Designing a minibinder against CheY

The target is the chemotaxis response regulator CheY from Paraglaciecola.

Target sequence: MDKMRPILVVDDVEAICTFISTVLQGNGYLQVDSASNSAEVMARVCRKDYQLILMDIKLPQVDGLELLSILHEEIPKAKIVMCSADTSEETVNLAYEIGAVGFLEKPVTPMSLLSLMERL

Starting binder: PSEEERQEEIERLKRRIEQHKEFRPYVEGFKQEFKRELKKLLESAEKDEEEIRFYKTMIYLFQRLMENFEQVIAMLREMLKEARNQ

Backbone model:
Amino acid sequence: MDKMRPILVVDDVEAICTFISTVLQGNGYLQVDSASNSAEVMARVCRKDYQLILMDIKLPQVDGLELLSILHEEIPKAKIVMCSADTSEETVNLAYEIGAVGFLEKPVTPMSLLSLMERL
Amino acid sequence: PSEEERQEEIERLKRRIEQHKEFRPYVEGFKQEFKRELKKLLESAEKDEEEIRFYKTMIYLFQRLMENFEQVIAMLREMLKEARNQ
């Protein structure tokens, strides 16, 4: 991943967004933004060309897989990684079929996050 | 704002406070784990300087993150006090 290009972290729990942002920034990713709901996501992507979106499947009032579908169609150049406590084959396969490029099991750890960043 | 909206704001503030408080021991756990890994690296014959620097940086960042959580909790408590007094 390019350390100069922006990353968006999407989770409705503020402390999780701060935690993920801290790990990324401590490892040289200088532009990390967050969003807590679909309206904020759409506002963010309208203003910046994110290289990566880390997105929780469980969001208020919208299924994160539905939002993944919208973003994949609207901004196909952005890489989207889904975050979920549900790691069933059905859920993982559906995320990849829709257009996700990665999948992180929650709870996200510093090592699982940084290992993902090296593979992207 | 209606009394119902005010009570909803109060409940949102309470949830945000609790979320930060619950996340603190999770971050502390990573800090302690990374301290243990750093100790192993410093005792090894093959002292990988980049790996040592990584663990030192992450330990520092976890401490700063916990300090940030305390500041956010304090701010939210002040907002909660103001919401209850309206």

All structures and outcomes here are predicted rather than measured, and real binding may differ.

Problem: Could p.Tyr26Phe, in the binder's first helix, cost it some grip on the target?

Solution: No, the predicted grip stays about the same. Phenylalanine keeps tyrosine's contacts with target Phe19 and Pro107 but loses its hydrogen bond to the target's Val108 backbone, suggesting that bond is dispensable. The starting binder remains the reference, the best design so far, from which each variant is made.

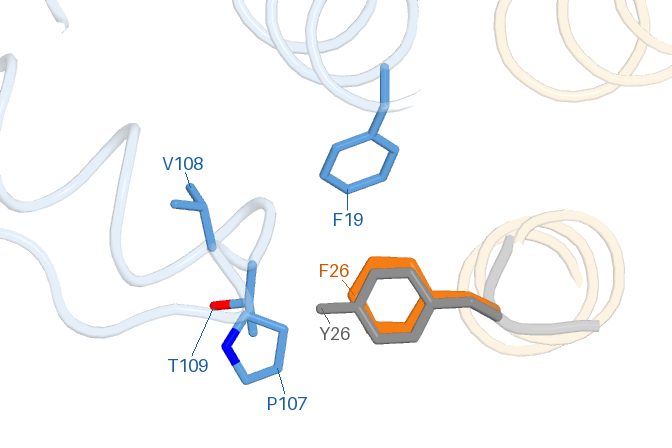
The p.Tyr26Phe site near target Phe19, Pro107 and Val108, with the old side chain gray, the new one orange and target residues blue. Throughout, dashed lines are the polar contacts of just the one model drawn; the discussion ignores those that don't recur across predictions.

Problem: Is the variant with p.Phe30Met, p.Phe34Ile and p.Leu61Ile predicted to improve on the reference?

Solution: No, it is a large step backward. In the reference, binder Phe30 rests against target Phe19, Thr109 and Pro110, binder Phe34 against target Pro110 and Met111, and binder Leu61 against target Gly26. The variant cannot be placed reliably. Losing two broad rings may weaken hydrophobic packing, though no single mutation can be blamed.

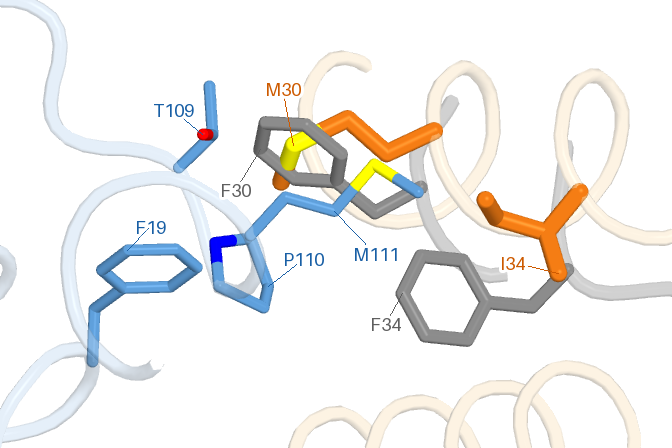
The p.Phe30Met and p.Phe34Ile sites with target Phe19, Thr109, Pro110 and Met111.

Problem: Is p.Phe62Tyr, in the second helix, expected to improve, impair or maintain binding?

Solution: It is predicted to impair binding severely. Binder Phe62 touches target Pro110, and with tyrosine the prediction finds no dependable arrangement. The added hydroxyl may be costly to bury in nonpolar surroundings.

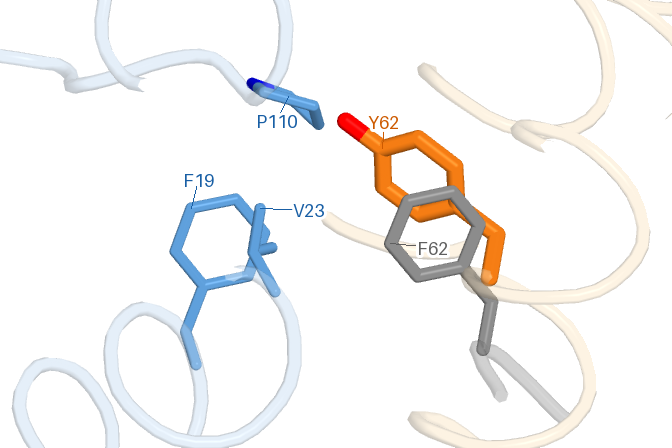
The p.Phe62Tyr site with target Phe19, Val23 and Pro110.

Problem: Verdict on p.Gln19Trp, p.Phe30Ala and p.Phe34Arg?

Solution: Strongly detrimental, as modelled, with the binder's position left uncertain. Bulky tryptophan replaces the glutamine beside target Val13, while a tiny side chain and a charged one replace the rings around target Pro110. Any of these could spoil the fit.

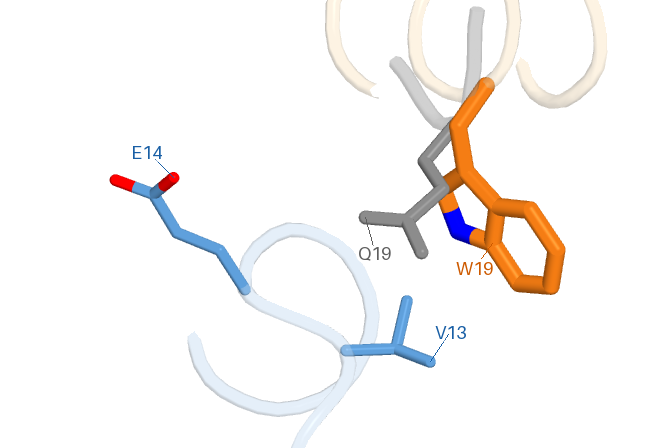
The p.Gln19Trp site near target Val13 and Glu14, with the variant laid onto the reference pose.

Problem: Could p.Val27Asn, p.Phe54Arg and p.Phe69Met loosen the binder's grip?

Solution: Yes, the predicted grip loosens greatly. Binder Phe54 lies against target Met111 and Leu114, whereas arginine only grazes target Asn27. Binder position 27 still just brushes target Phe19, and binder Met69 keeps the contacts with target Ala15 and Thr18. The lost hydrophobic packing at position 54 is a plausible cause, but is not isolated.

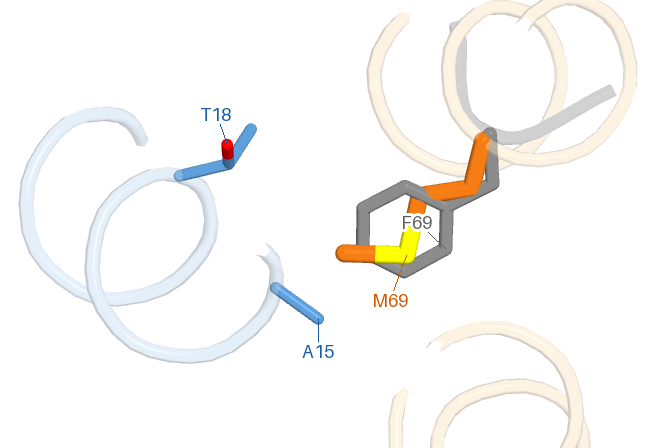
The p.Phe69Met site with target Ala15 and Thr18.

Problem: Would you expect p.Leu65Gln to be an improvement on the reference?

Solution: No, a major setback is predicted. From the second helix, binder Leu65 meets target Thr18, Phe19 and Thr22. Glutamine loses the last of these, and other contacts shift. Its polar amide probably suits the target's aromatic ring less well than leucine does.

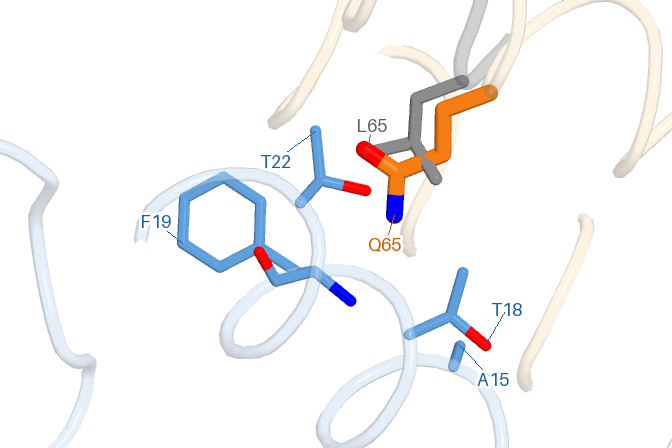
The p.Leu65Gln site with target Thr18, Phe19 and Thr22.

Problem: Are p.Phe23Asn, p.Phe54Leu and p.Leu61Ile predicted to improve, impair or maintain binding?

Solution: They are expected to impair it greatly, and no trustworthy complex emerges. In the reference, binder Phe23 covers target Ala15, Ile16 and Phe19. Small, polar asparagine seems a poor match for that greasy patch, although the two second-helix mutations may contribute.

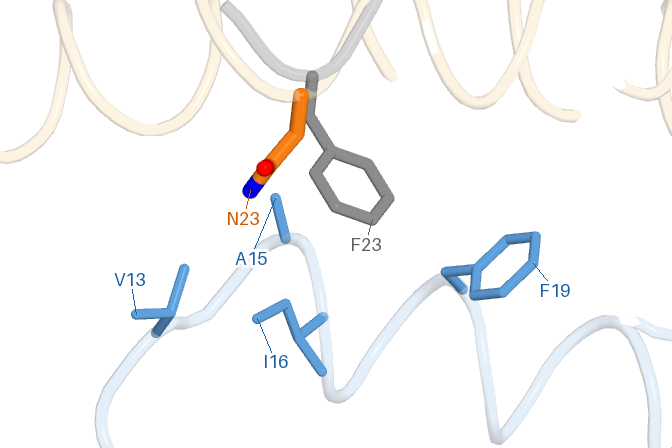
The p.Phe23Asn site near target Ala15, Ile16 and Phe19, with the variant laid onto the reference pose.

Problem: Verdict on p.Tyr26Lys?

Solution: Highly detrimental in the prediction, which cannot settle where the binder sits. Phenylalanine gives up the hydrogen bond here without harm, so the likelier trouble is lysine's charge beside the target's nonpolar Phe19 and Pro107.

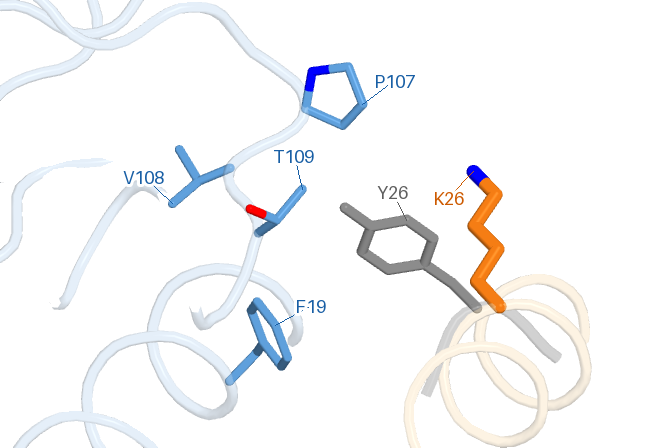
The p.Tyr26Lys site near target Phe19, Pro107 and Val108, with the variant laid onto the reference pose.

Problem: Could p.Phe34Met, p.Leu65Arg and p.Asn68Arg cost the binder some grip?

Solution: Yes, the modelled grip loosens sharply, and the docking becomes unreliable. Arginines replace binder Leu65, which lies against target Phe19, and binder Asn68, which hardly reaches target Thr18. Together with the glutamine result, this suggests position 65 prefers a nonpolar side chain, though all three mutations could matter.

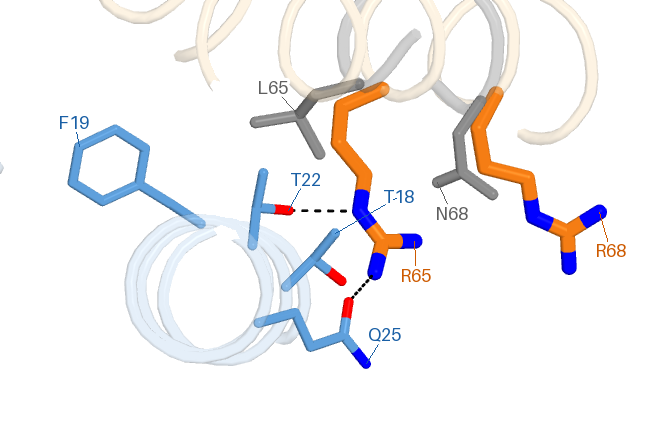
The p.Leu65Arg and p.Asn68Arg sites with target Thr18, Phe19, Thr22 and Gln25.

Problem: Is p.Phe34Gln predicted to improve on the reference?

Solution: No, it is a long step backward. The first-helix ring covers target Pro110 and Met111, but glutamine makes no lasting contact. Binder Tyr26 also loses touch with target Phe19. The ring may help seat this helix.

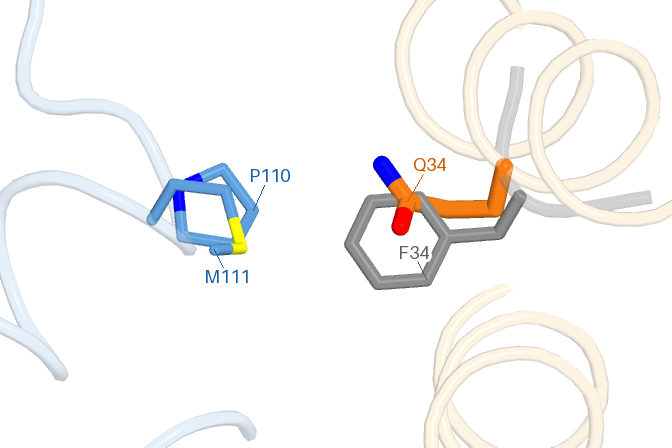
The p.Phe34Gln site with target Pro110 and Met111.

Problem: Would you expect p.Gln19Tyr, p.Phe54Ile and p.Met58Val to improve, impair or maintain binding?

Solution: They are predicted to impair it badly, leaving no credible placement. Shorter, beta-branched side chains may fail to reach target Met111 and Leu114 from binder position 54, or target Val23 from position 58, and they generally suit helices less well. The tyrosine's effect near target Val13 cannot be separated out.

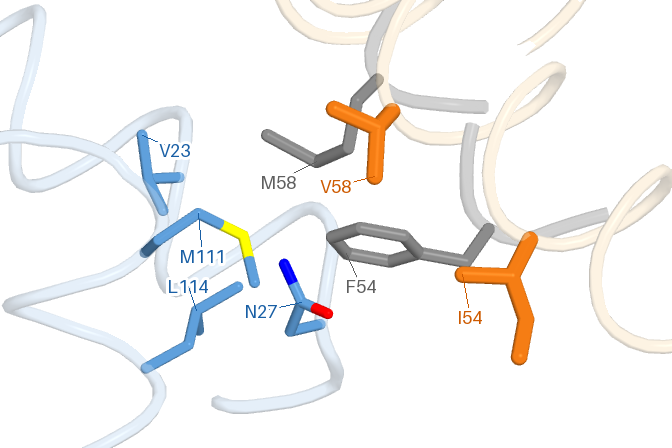
The p.Met58Val and p.Phe54Ile sites near target Val23, Met111 and Leu114, with the variant laid onto the reference pose.

Problem: Verdict on p.Phe30Leu, p.Phe54Gly and p.Phe69Tyr?

Solution: Predicted to be very detrimental, with a complex too uncertain to show new contacts. Leucine offers target Phe19 and Pro110 less surface, and glycine removes a side chain and may destabilize the second helix. The role of the hydroxyl added near target Ala15 is unclear.

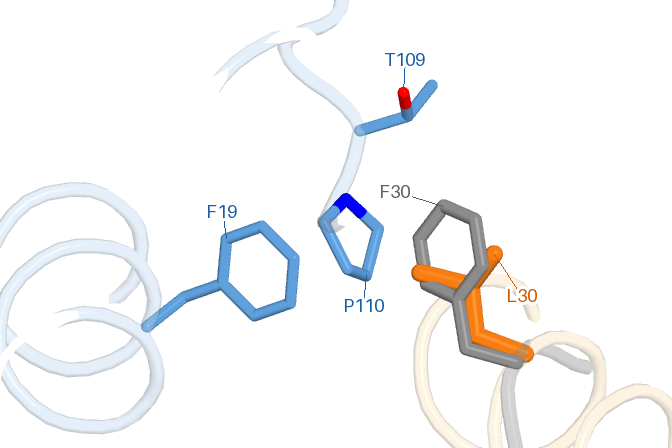
The p.Phe30Leu site near target Phe19, Thr109 and Pro110, with the variant laid onto the reference pose.

Problem: Could p.Phe23His, p.Phe30Leu and p.Phe62Gly weaken the binder's hold?

Solution: Yes, the computed hold is far weaker, and the binder moves. Its His23 now hydrogen-bonds to target Glu66 and the target's Gln61 backbone, its Leu30 meets target Ala39, and its Gly62 skims target Met42. Removing three phenylalanines probably erases the match to the original hydrophobic site.

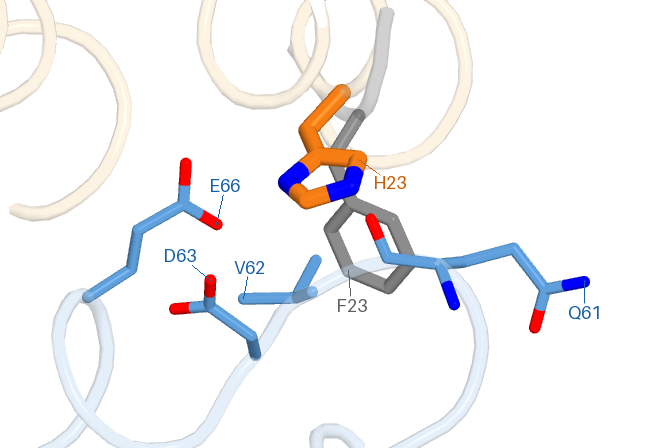
The p.Phe23His site near target Gln61, Val62 and Glu66, with the old binder laid onto the new pose.

Problem: Would you expect p.Tyr26Ile to improve on the reference?

Solution: No, they are predicted to be roughly equal, so the reference stands. Isoleucine gives up tyrosine's packing and hydrogen bond without forming any consistent contact. This suggests that lysine's penalty comes from its charge more than from the missing ring.

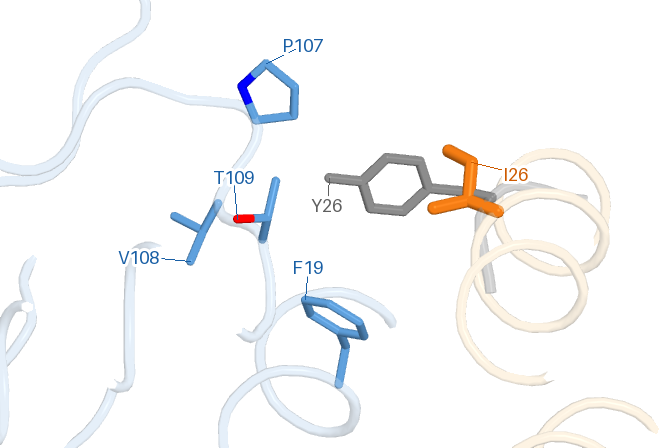
The p.Tyr26Ile site with target Phe19, Pro107 and Val108.

Problem: Is p.Glu49Gln expected to improve, impair or maintain binding?

Solution: It is predicted to improve binding, and this variant becomes the reference. The mutation removes a negative charge from the second helix, but neither side chain steadily touches the target. Elsewhere, binder Phe62 shifts from target Pro110 to Phe19 and Thr22, binder Leu61 shifts from target Gly26 to Gln25, and binder Tyr26 leaves target Pro107. Similar shifts accompany the neutral variants, so the contacts do not explain the gain.

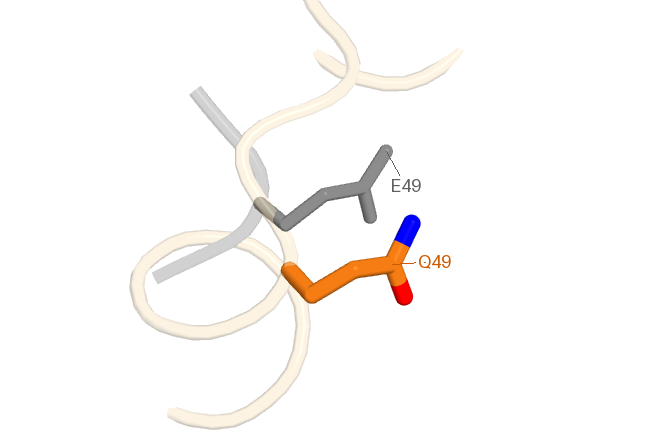
The p.Glu49Gln site, with no target residue close enough to draw.

Problem: Verdict on p.Met58Leu?

Solution: Strongly detrimental, as modelled against the new reference. There, binder Met58 rests on target Gly26, which leucine scarcely touches. Glycine has no side chain to meet a partner halfway, so methionine's longer reach may matter.

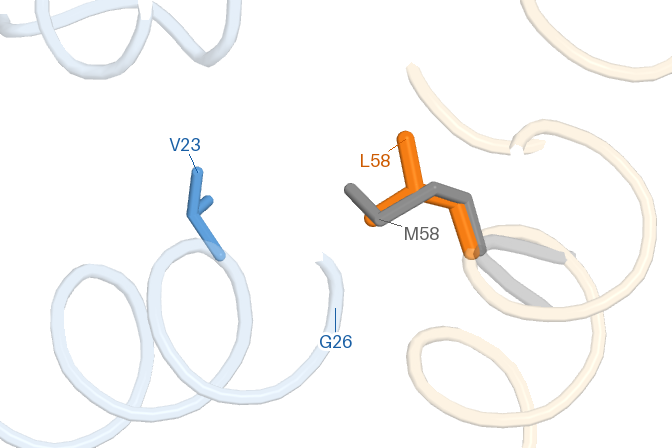
The p.Met58Leu site with target Val23 and Gly26.

Problem: Could p.Gln19Asp, p.Met58Phe and p.Phe69Tyr cost the binder some grip?

Solution: No, the predicted grip tightens, and this variant becomes the reference. Binder Phe58 keeps the contact with target Gly26 and adds target Val23 and Leu114. Binder Tyr69 loses target Thr18 but stays against target Ala15 and gains a hydrogen bond to its backbone. Binder Asp19 still touches target Val13. Elsewhere, binder Val27 settles against target Phe19, and binder Phe62 returns to target Pro110. Broader hydrophobic coverage and the new bond may both help, but no mutation can be credited alone.

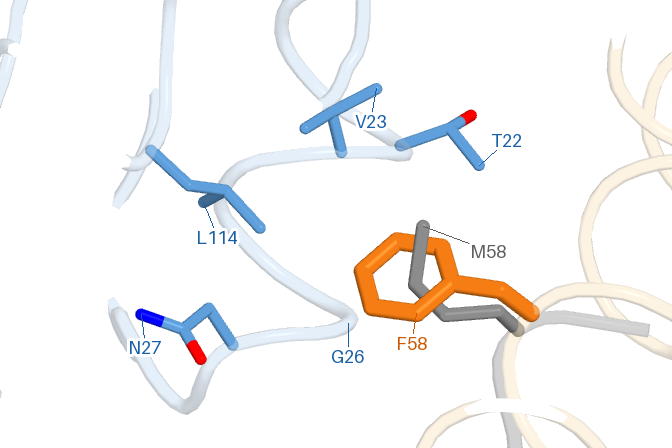
The p.Met58Phe site with target Val23, Gly26 and Leu114.

The best design overall carries p.Gln19Asp, p.Glu49Gln, p.Met58Phe and p.Phe69Tyr, and its interface is predicted with confidence.

Final binder: PSEEERQEEIERLKRRIEDHKEFRPYVEGFKQEFKRELKKLLESAEKDQEEIRFYKTFIYLFQRLMENYEQVIAMLREMLKEARNQ

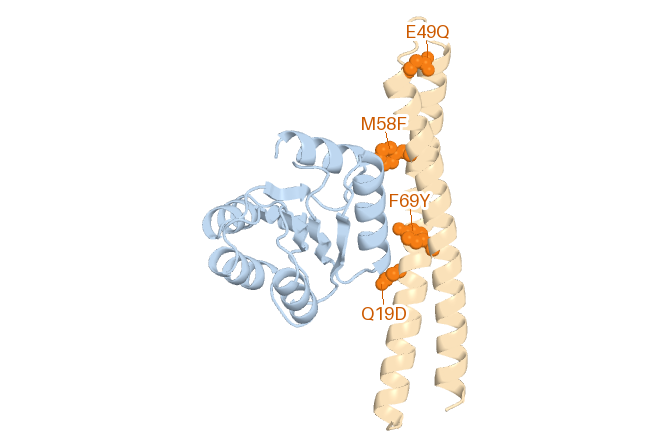
The final complex, with the target pale blue, the binder pale orange and side chains that differ from the start as orange spheres.

The predictions favor a hydrophobic, ring-rich face on two helices, covering target Phe19 and Pro110. On the binder, single mutations support Phe62 over tyrosine, and Leu65 and Phe34 over glutamine, although Phe34 makes no steady contact in the final complex. Binder Phe23, Phe30 and Phe54 also appear to carry the interface, judging from their contacts and the combined variants. Position 58 seems to need a long or broad nonpolar side chain, while position 26 accepts tyrosine, phenylalanine or isoleucine.

Around this core, the best model has a salt bridge from binder Arg16 to target Glu14 and a hydrogen bond from binder Tyr69 to target Ala15. Binder Gln49 is favored for reasons that remain unclear. The predictions argue against shrinking the binder's core side chains, adding polarity at positions 34, 62 or 65, or placing lysine at position 26.